# Shaping a nanobody against a DUF2642 protein

The target is a DUF2642 domain-containing protein from Paenibacillaceae.

Target sequence: MNFEERLSAFIGRVIEVVYSNQFIQGRLLRVANEVFVVQAESSNYIPEPREVLIFTENVSFIRIPPR

Starting nanobody, numbered sequentially rather than by an antibody scheme: QVQLVESGGGLVQAGGSLRLSCAASGLTSSIIATAWFRRAPGKEREFVAAIKRKSGSTYYADSVKGRFTISRDHAKNTVSLQMNSLRPEDTAVYYCAAEARVRPRGSRSYINALYWGQGTRVTVSA

Folding the sequences together gives this model.
Amino acid sequence: MNFEERLSAFIGRVIEVVYSNQFIQGRLLRVANEVFVVQAESSNYIPEPREVLIFTENVSFIRIPPR
Amino acid sequence: QVQLVESGGGLVQAGGSLRLSCAASGLTSSIIATAWFRRAPGKEREFVAAIKRKSGSTYYADSVKGRFTISRDHAKNTVSLQMNSLRPEDTAVYYCAAEARVRPRGSRSYINALYWGQGTRVTVSA
């Protein structure tokens, strides 16, 4: 089972992604070949949720916080 | 802000071809990658193809490899999806999506955000 298949088990969960010297926390929306999409939550600077496209090759690690 | 407009959808017989285009406007220099997703009736959006702006690297879902080609015309801020050997299961609304590095209002920092077009319908008849 490859990385994308393992990650797919957590669709709907909030995950934390460190990639390309950036950090994002958000709900895992979809996983595909070599990419995945996270919905980042709103903040004081961005009042609306936003989607972020992440290439798996750019990921340093993913943490899936306990519920 | 980035705005995306898809075009080129339509009705085609199985085995046929279509070329979709995605025209970007607004802060187009902020775009770092462009992708196509599709949504078939009753299904979730699924990834189709992507192209990185700087490297030109391309990525494809296994279901479309060898049949679809994503390409970019830098001068026109346009990304195209050439779809060959179409099958009825390729029937979907196709969405262009652009990953952009943007500076939110009131922030000194850049973030990544995905911008979506409104979609263009592709129907492949048997």

All structures and binding outcomes here are computed predictions, and none has been measured.

## CDR3 beside target Y45 and R50

What happens when the nanobody takes S to T at position 109, I to D at 111 and A to T at 113? S109 has no steady contact, I111 rests on target I46 and R50, and A113 on R50. The mutant is a better predicted binder and becomes the running best. T109 hydrogen-bonds to target Y45, T113 reaches I46, and D111 forms a hydrogen bond to S43 and a salt bridge with R50. Pairing those polar groups may explain the gain, though no change is isolated.

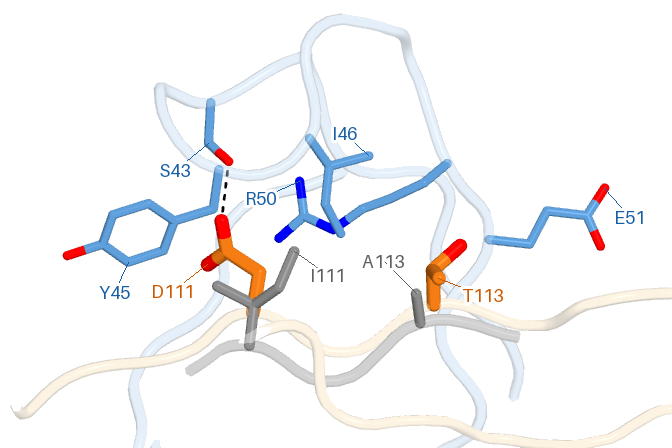
I to D at 111 and A to T at 113 (old side chains gray, new orange) beside target S43, Y45, I46 and R50 (blue). These views use one predicted model apiece and draw its polar contacts as dashes; the discussion ignores those that don't recur across predictions.

What about reversing one change, T to S at position 109, where threonine both packs against and hydrogen-bonds to target Y45? Predicted binding is about the same, and T109 stays. Serine keeps the hydrogen bond without the packing, so the methyl group seems to add little.

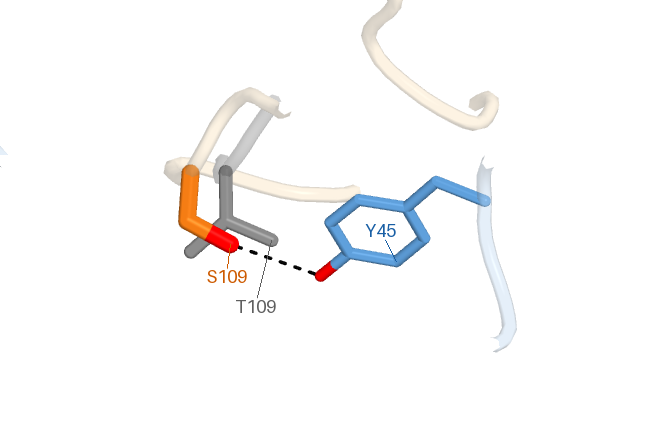
T to S at 109 beside target Y45.

How does CDR3 take P to W at position 104, D to W at 111 and L to R at 114? P104 touches target Y45, D111 pairs with R50, and L114 lies against E51 and L53. The set is expected to hurt badly. No reliable complex emerges, so crowding and a lost salt bridge are only possible reasons.

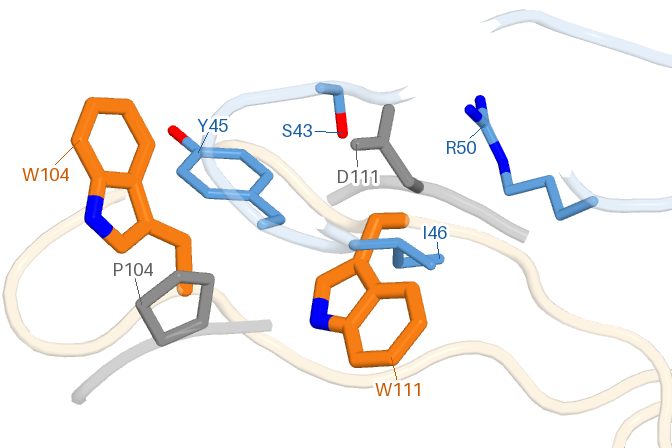
D to W at 111 and P to W at 104, overlaid on the earlier pose near target Y45, I46 and R50.

## Around target F55 and along its strand

What follows from A to I at position 33, Y to N at 59 and P to W at 104? Binder A33 and Y59 both touch target F55, Y59 also meets E34 and E57, and P104 sits against Y45. This is a far poorer predicted binder, with no dependable placement. Isoleucine may be too large beside F55, but the other changes could equally be responsible.

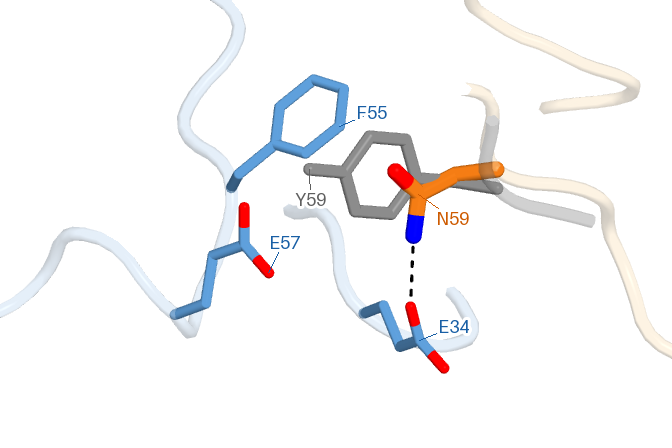
Y to N at 59 beside target E34, F55 and E57.

And A to G at position 50, E to R at 99 and D to N at 111? Binder A50 touches target F55, E99 hydrogen-bonds to the backbone of L53, and D111 pairs with target R50. Together they are predicted to impair binding severely, leaving the complex uncertain. Removing two acids and adding an arginine may suit the neighborhood of R50 poorly.

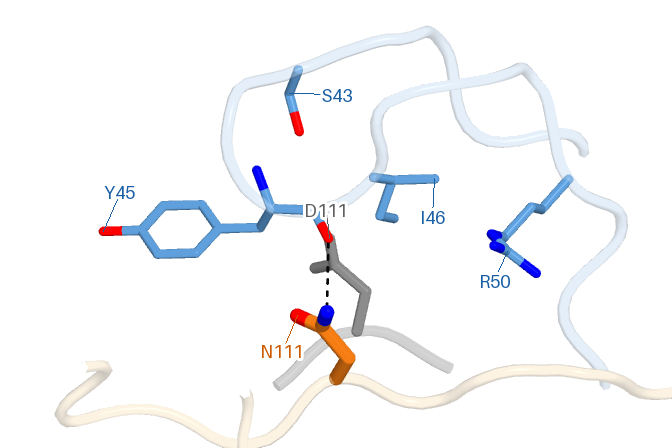
D to N at 111 beside target S43, Y45, I46 and R50.

What do A to K at position 33, T to F at 109 and N to Y at 112 do? A33 meets target F55, T109 meets Y45, and N112 hydrogen-bonds to Y19 and, through backbone, R50. The mutant is a much poorer predicted binder and cannot be placed reliably. All three side chains grow, so crowding is plausible.

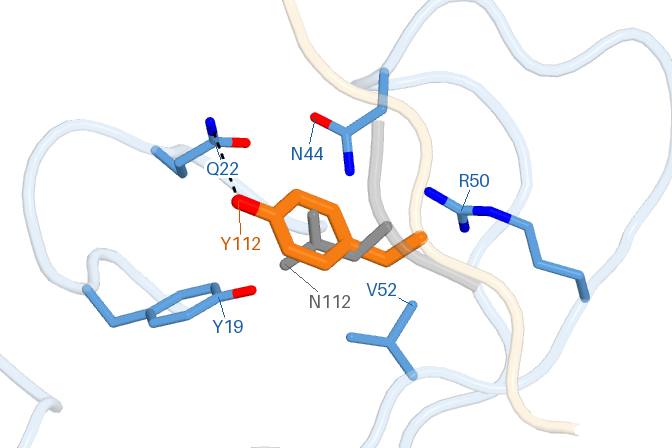
N to Y at 112 near target Y19, Q22 and R50.

## CDR3 beside target Y19 and Q22

How do E to S at position 99, R to P at 105 and N to D at 112 fare? E99 contacts target V52 and L53, R105 has no steady partner, and N112 bonds to Y19 and R50. The trio is expected to help and joins the running best. S99 only grazes target L53, but P105 settles against Y45 and D112 adds a hydrogen bond to Q22. In the framework, binder R45 gains a backbone hydrogen bond to target R30. A stiffer loop and the added bonds may each contribute.

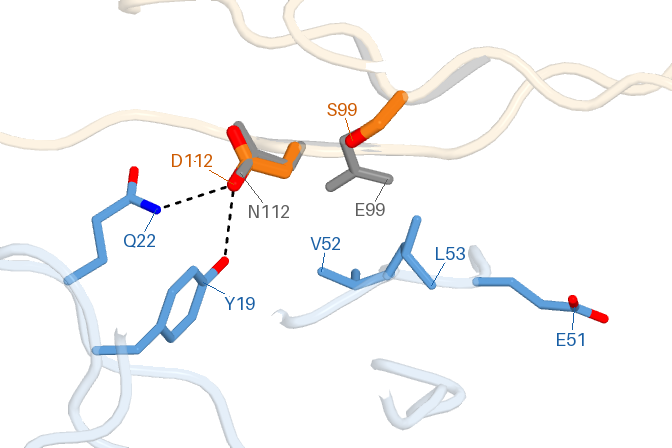
N to D at 112 and E to S at 99 near target Y19, Q22 and L53.

What if three starting residues return, through S to E at position 99, D to I at 111 and D to N at 112? Here S99 grazes target L53, D111 contacts S43 and I46, and D112 bonds to Y19, Q22 and R50. This is predicted to impair binding. E99 regains its bond to L53, but the bonds to S43 and Y19 vanish, suggesting that one or both aspartates are useful.

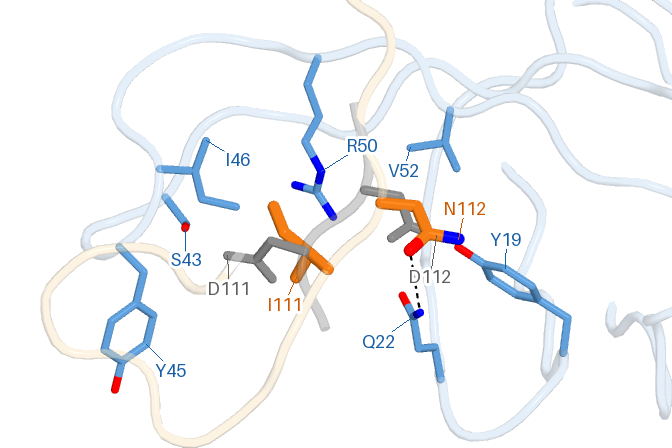
D to N at 112 and D to I at 111 near target Y19, Q22, S43 and R50.

What comes of P to Y at position 104, D to I at 112 and L to V at 114? P104 touches target Y45, D112 bonds to Y19 and Q22, and L114 pairs backbone to backbone with E51. The combination is expected to hurt greatly and yields no trustworthy complex. Isoleucine cannot make side-chain hydrogen bonds, which may be part of the cost.

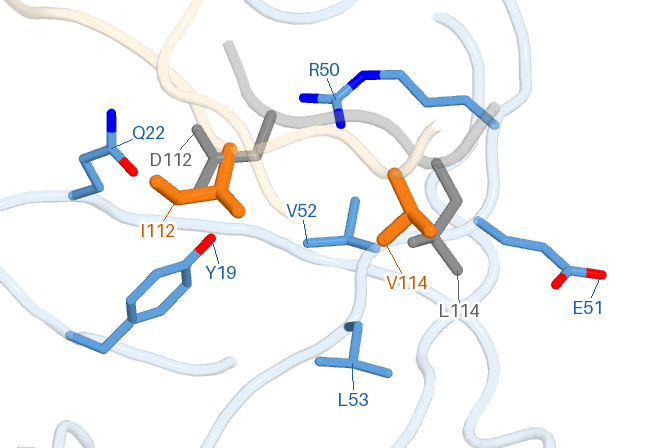
D to I at 112 and L to V at 114 near target Y19, Q22, E51 and L53.

## Across CDR2 and CDR3

What does Y to I at position 59 do alone? The tyrosine lies against target E34, F55 and E57, hydrogen-bonding to the last. Predicted binding hardly moves, and Y59 stays. Isoleucine still covers E34 and F55, so the bond to E57 appears dispensable.

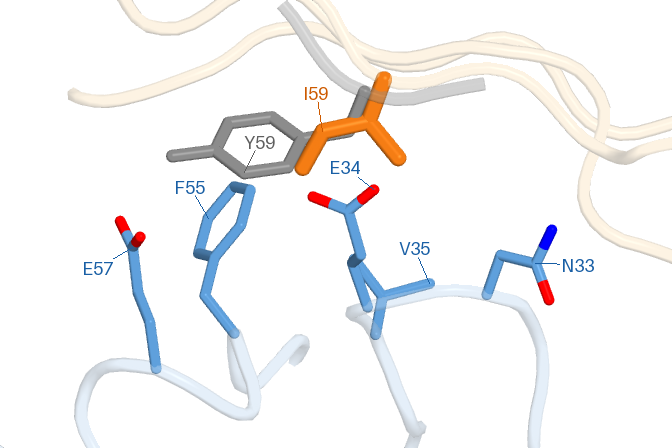
Y to I at 59 beside target E34, F55 and E57.

How about R to S at position 101, where arginine only brushes target Y19 and Q22? The mutant is a poorer predicted binder. Serine still brushes Q22, and such faint contacts do not explain the loss.

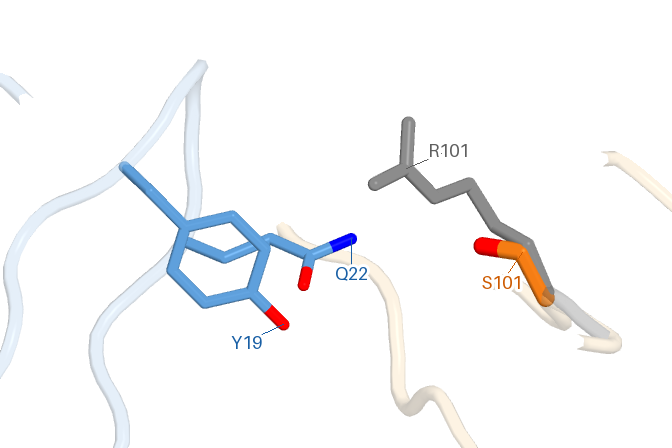
R to S at 101 beside target Y19 and Q22.

Where do A to W at position 50, P to K at 104 and Y to T at 110 lead? The old residues touch target F55, Y45 and Q22, respectively. These changes are predicted to impair binding sharply, with no settled arrangement of the partners. Tryptophan may overfill the space beside F55, although its effect is not isolated.

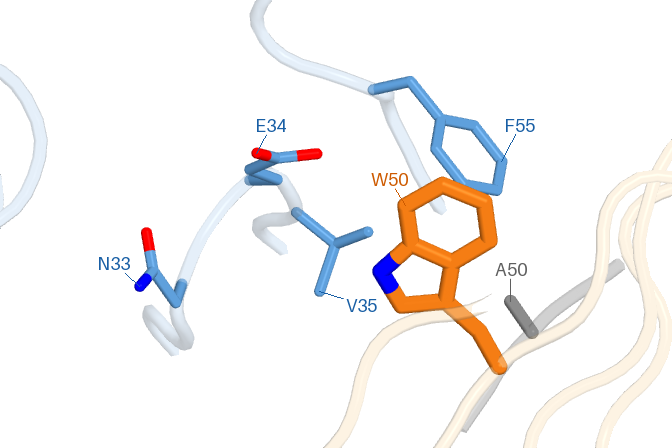
A to W at 50 near target E34, V35 and F55.

What results from R to Y at position 101, P to L at 104 and D to Q at 111? R101 brushes target Y19 and Q22, P104 meets Y45, and D111 meets S43 and I46. Predicted binding is essentially level, so the running best stands. Y101 skims Q22, while L104 and Q111 both lean on target R50, with Q111 hydrogen-bonding to it. These contacts may offset those lost.

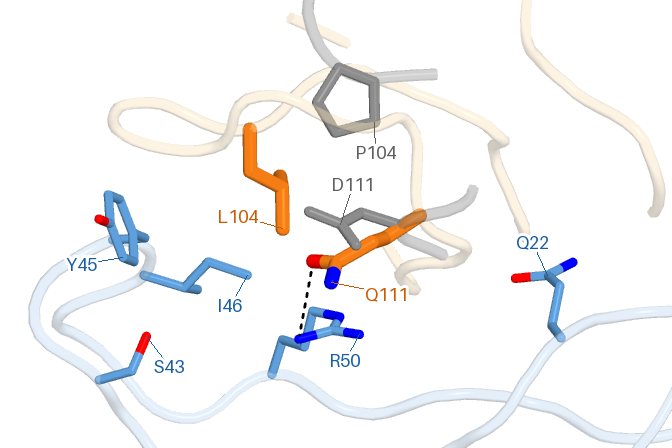
D to Q at 111 and P to L at 104 near target S43, Y45 and R50.

## Target L53 and the neighboring binder loops

What is the effect of S to L at position 99, where serine scarcely reaches target L53? It is expected to make little difference, and S99 stays. Leucine packs against L53 and binder L114 picks up target V52, so extra packing here apparently earns little.

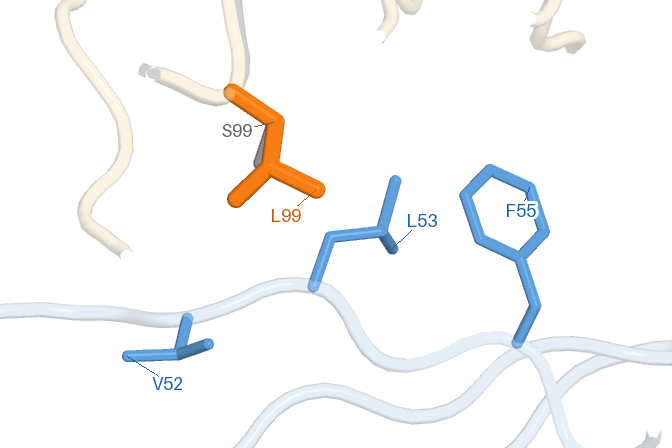
S to L at 99 beside target V52, L53 and F55.

What about A to V at position 35, T to N at 109 and D to H at 111? Binder A35 grazes target L53, T109 now only skims N21 and Q22, and D111 contacts S43 and I46. The set is expected to hurt. Binder V35 makes fuller contact with L53, but N109 has no steady partner, and H111 rests on target I46 and R50 without bonding to S43. Losing that bond and some neighboring CDR3 packing may outweigh the gains.

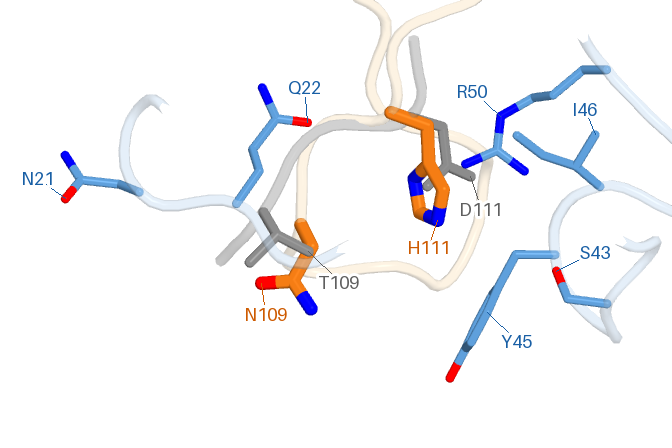
D to H at 111 and T to N at 109 near target Q22, S43, I46 and R50.

How does R to P at position 101 fare, given arginine's light touch on target Y19 and Q22? It is predicted to impair binding. Proline makes no steady contact, binder V102 leaves target Y45, and D111 shifts from I46 to R50. Since serine also does worse, while tyrosine appears in a neutral mutant, a large side chain here may support the loop's shape.

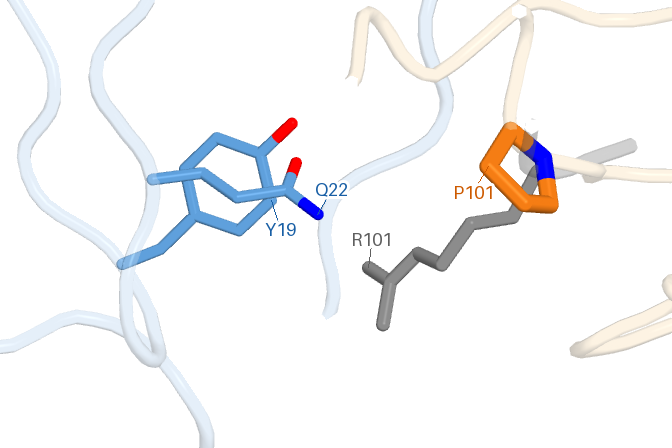
R to P at 101 beside target Y19 and Q22.

What happens with P to Y at position 105, D to V at 112 and L to D at 114? P105 touches target Y45, D112 bonds to Y19 and Q22, and L114 lies along E51 and L53. The result is a far poorer predicted binder with no reliable placement. Possible causes include lost hydrogen bonds and an acid set beside acidic E51.

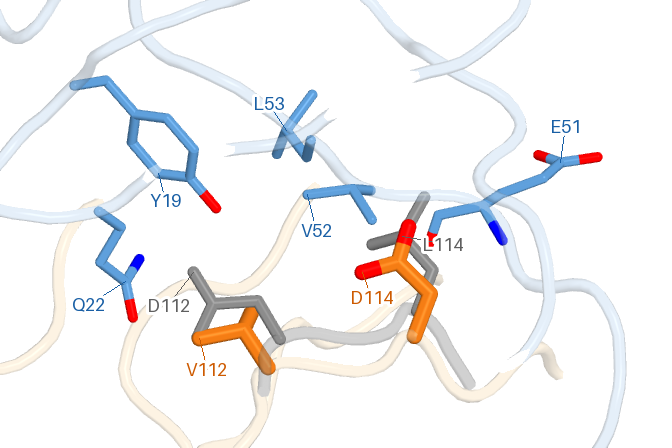
D to V at 112 and L to D at 114, overlaid on the earlier pose near target Y19, Q22, E51 and L53.

## The edge of CDR2

What does S to R at position 57 do, where the binder's serine has no steady contact? It is predicted to improve binding and enters the running best. The arginine forms salt bridges with target E34 and E57. Because this change comes alone, it earns the credit, probably by extending a positive charge to two acids beyond serine's reach.

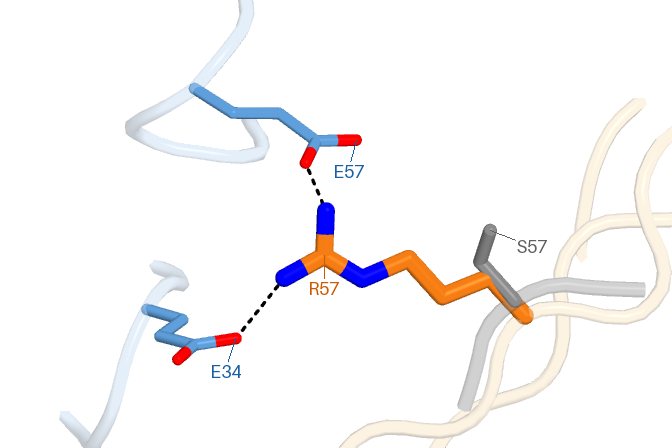
S to R at 57 beside target E34 and E57.

## The whole interface

The overall best carries T109, D111, T113, S99, P105, D112 and R57, and is a far better predicted binder than the starting nanobody.

Its sequence: QVQLVESGGGLVQAGGSLRLSCAASGLTSSIIATAWFRRAPGKEREFVAAIKRKSGRTYYADSVKGRFTISRDHAKNTVSLQMNSLRPEDTAVYYCAASARVRPPGSRTYDDTLYWGQGTRVTVSA

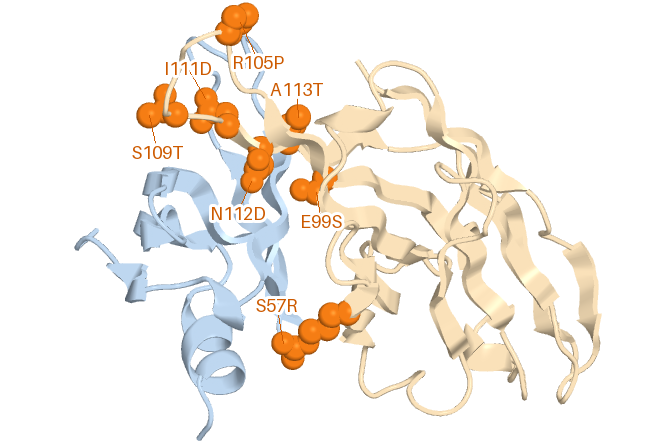
The final complex, with the target pale blue, the binder pale orange and changed side chains as orange spheres.

The predictions favor arginine at binder position 57, facing target E34 and E57. Nearby, binder A33, A50, K52 and Y59 surround target F55, with isoleucine also tolerated at 59.

In CDR3, they favor polar partners: aspartate at 111 for target S43 and R50, and a small hydroxyl side chain at 109 for Y45. D112 and L114 hold target R50 and E51 through backbone hydrogen bonds, and a large residue at 101 seems useful despite its faint contacts. Much of this evidence comes from grouped changes.

Extra packing on target L53 brings no predicted gain. The predictions argue against bulk at binder positions 33 and 50, hydrophobic residues at 112 and replacing L114, though each appears only alongside other changes.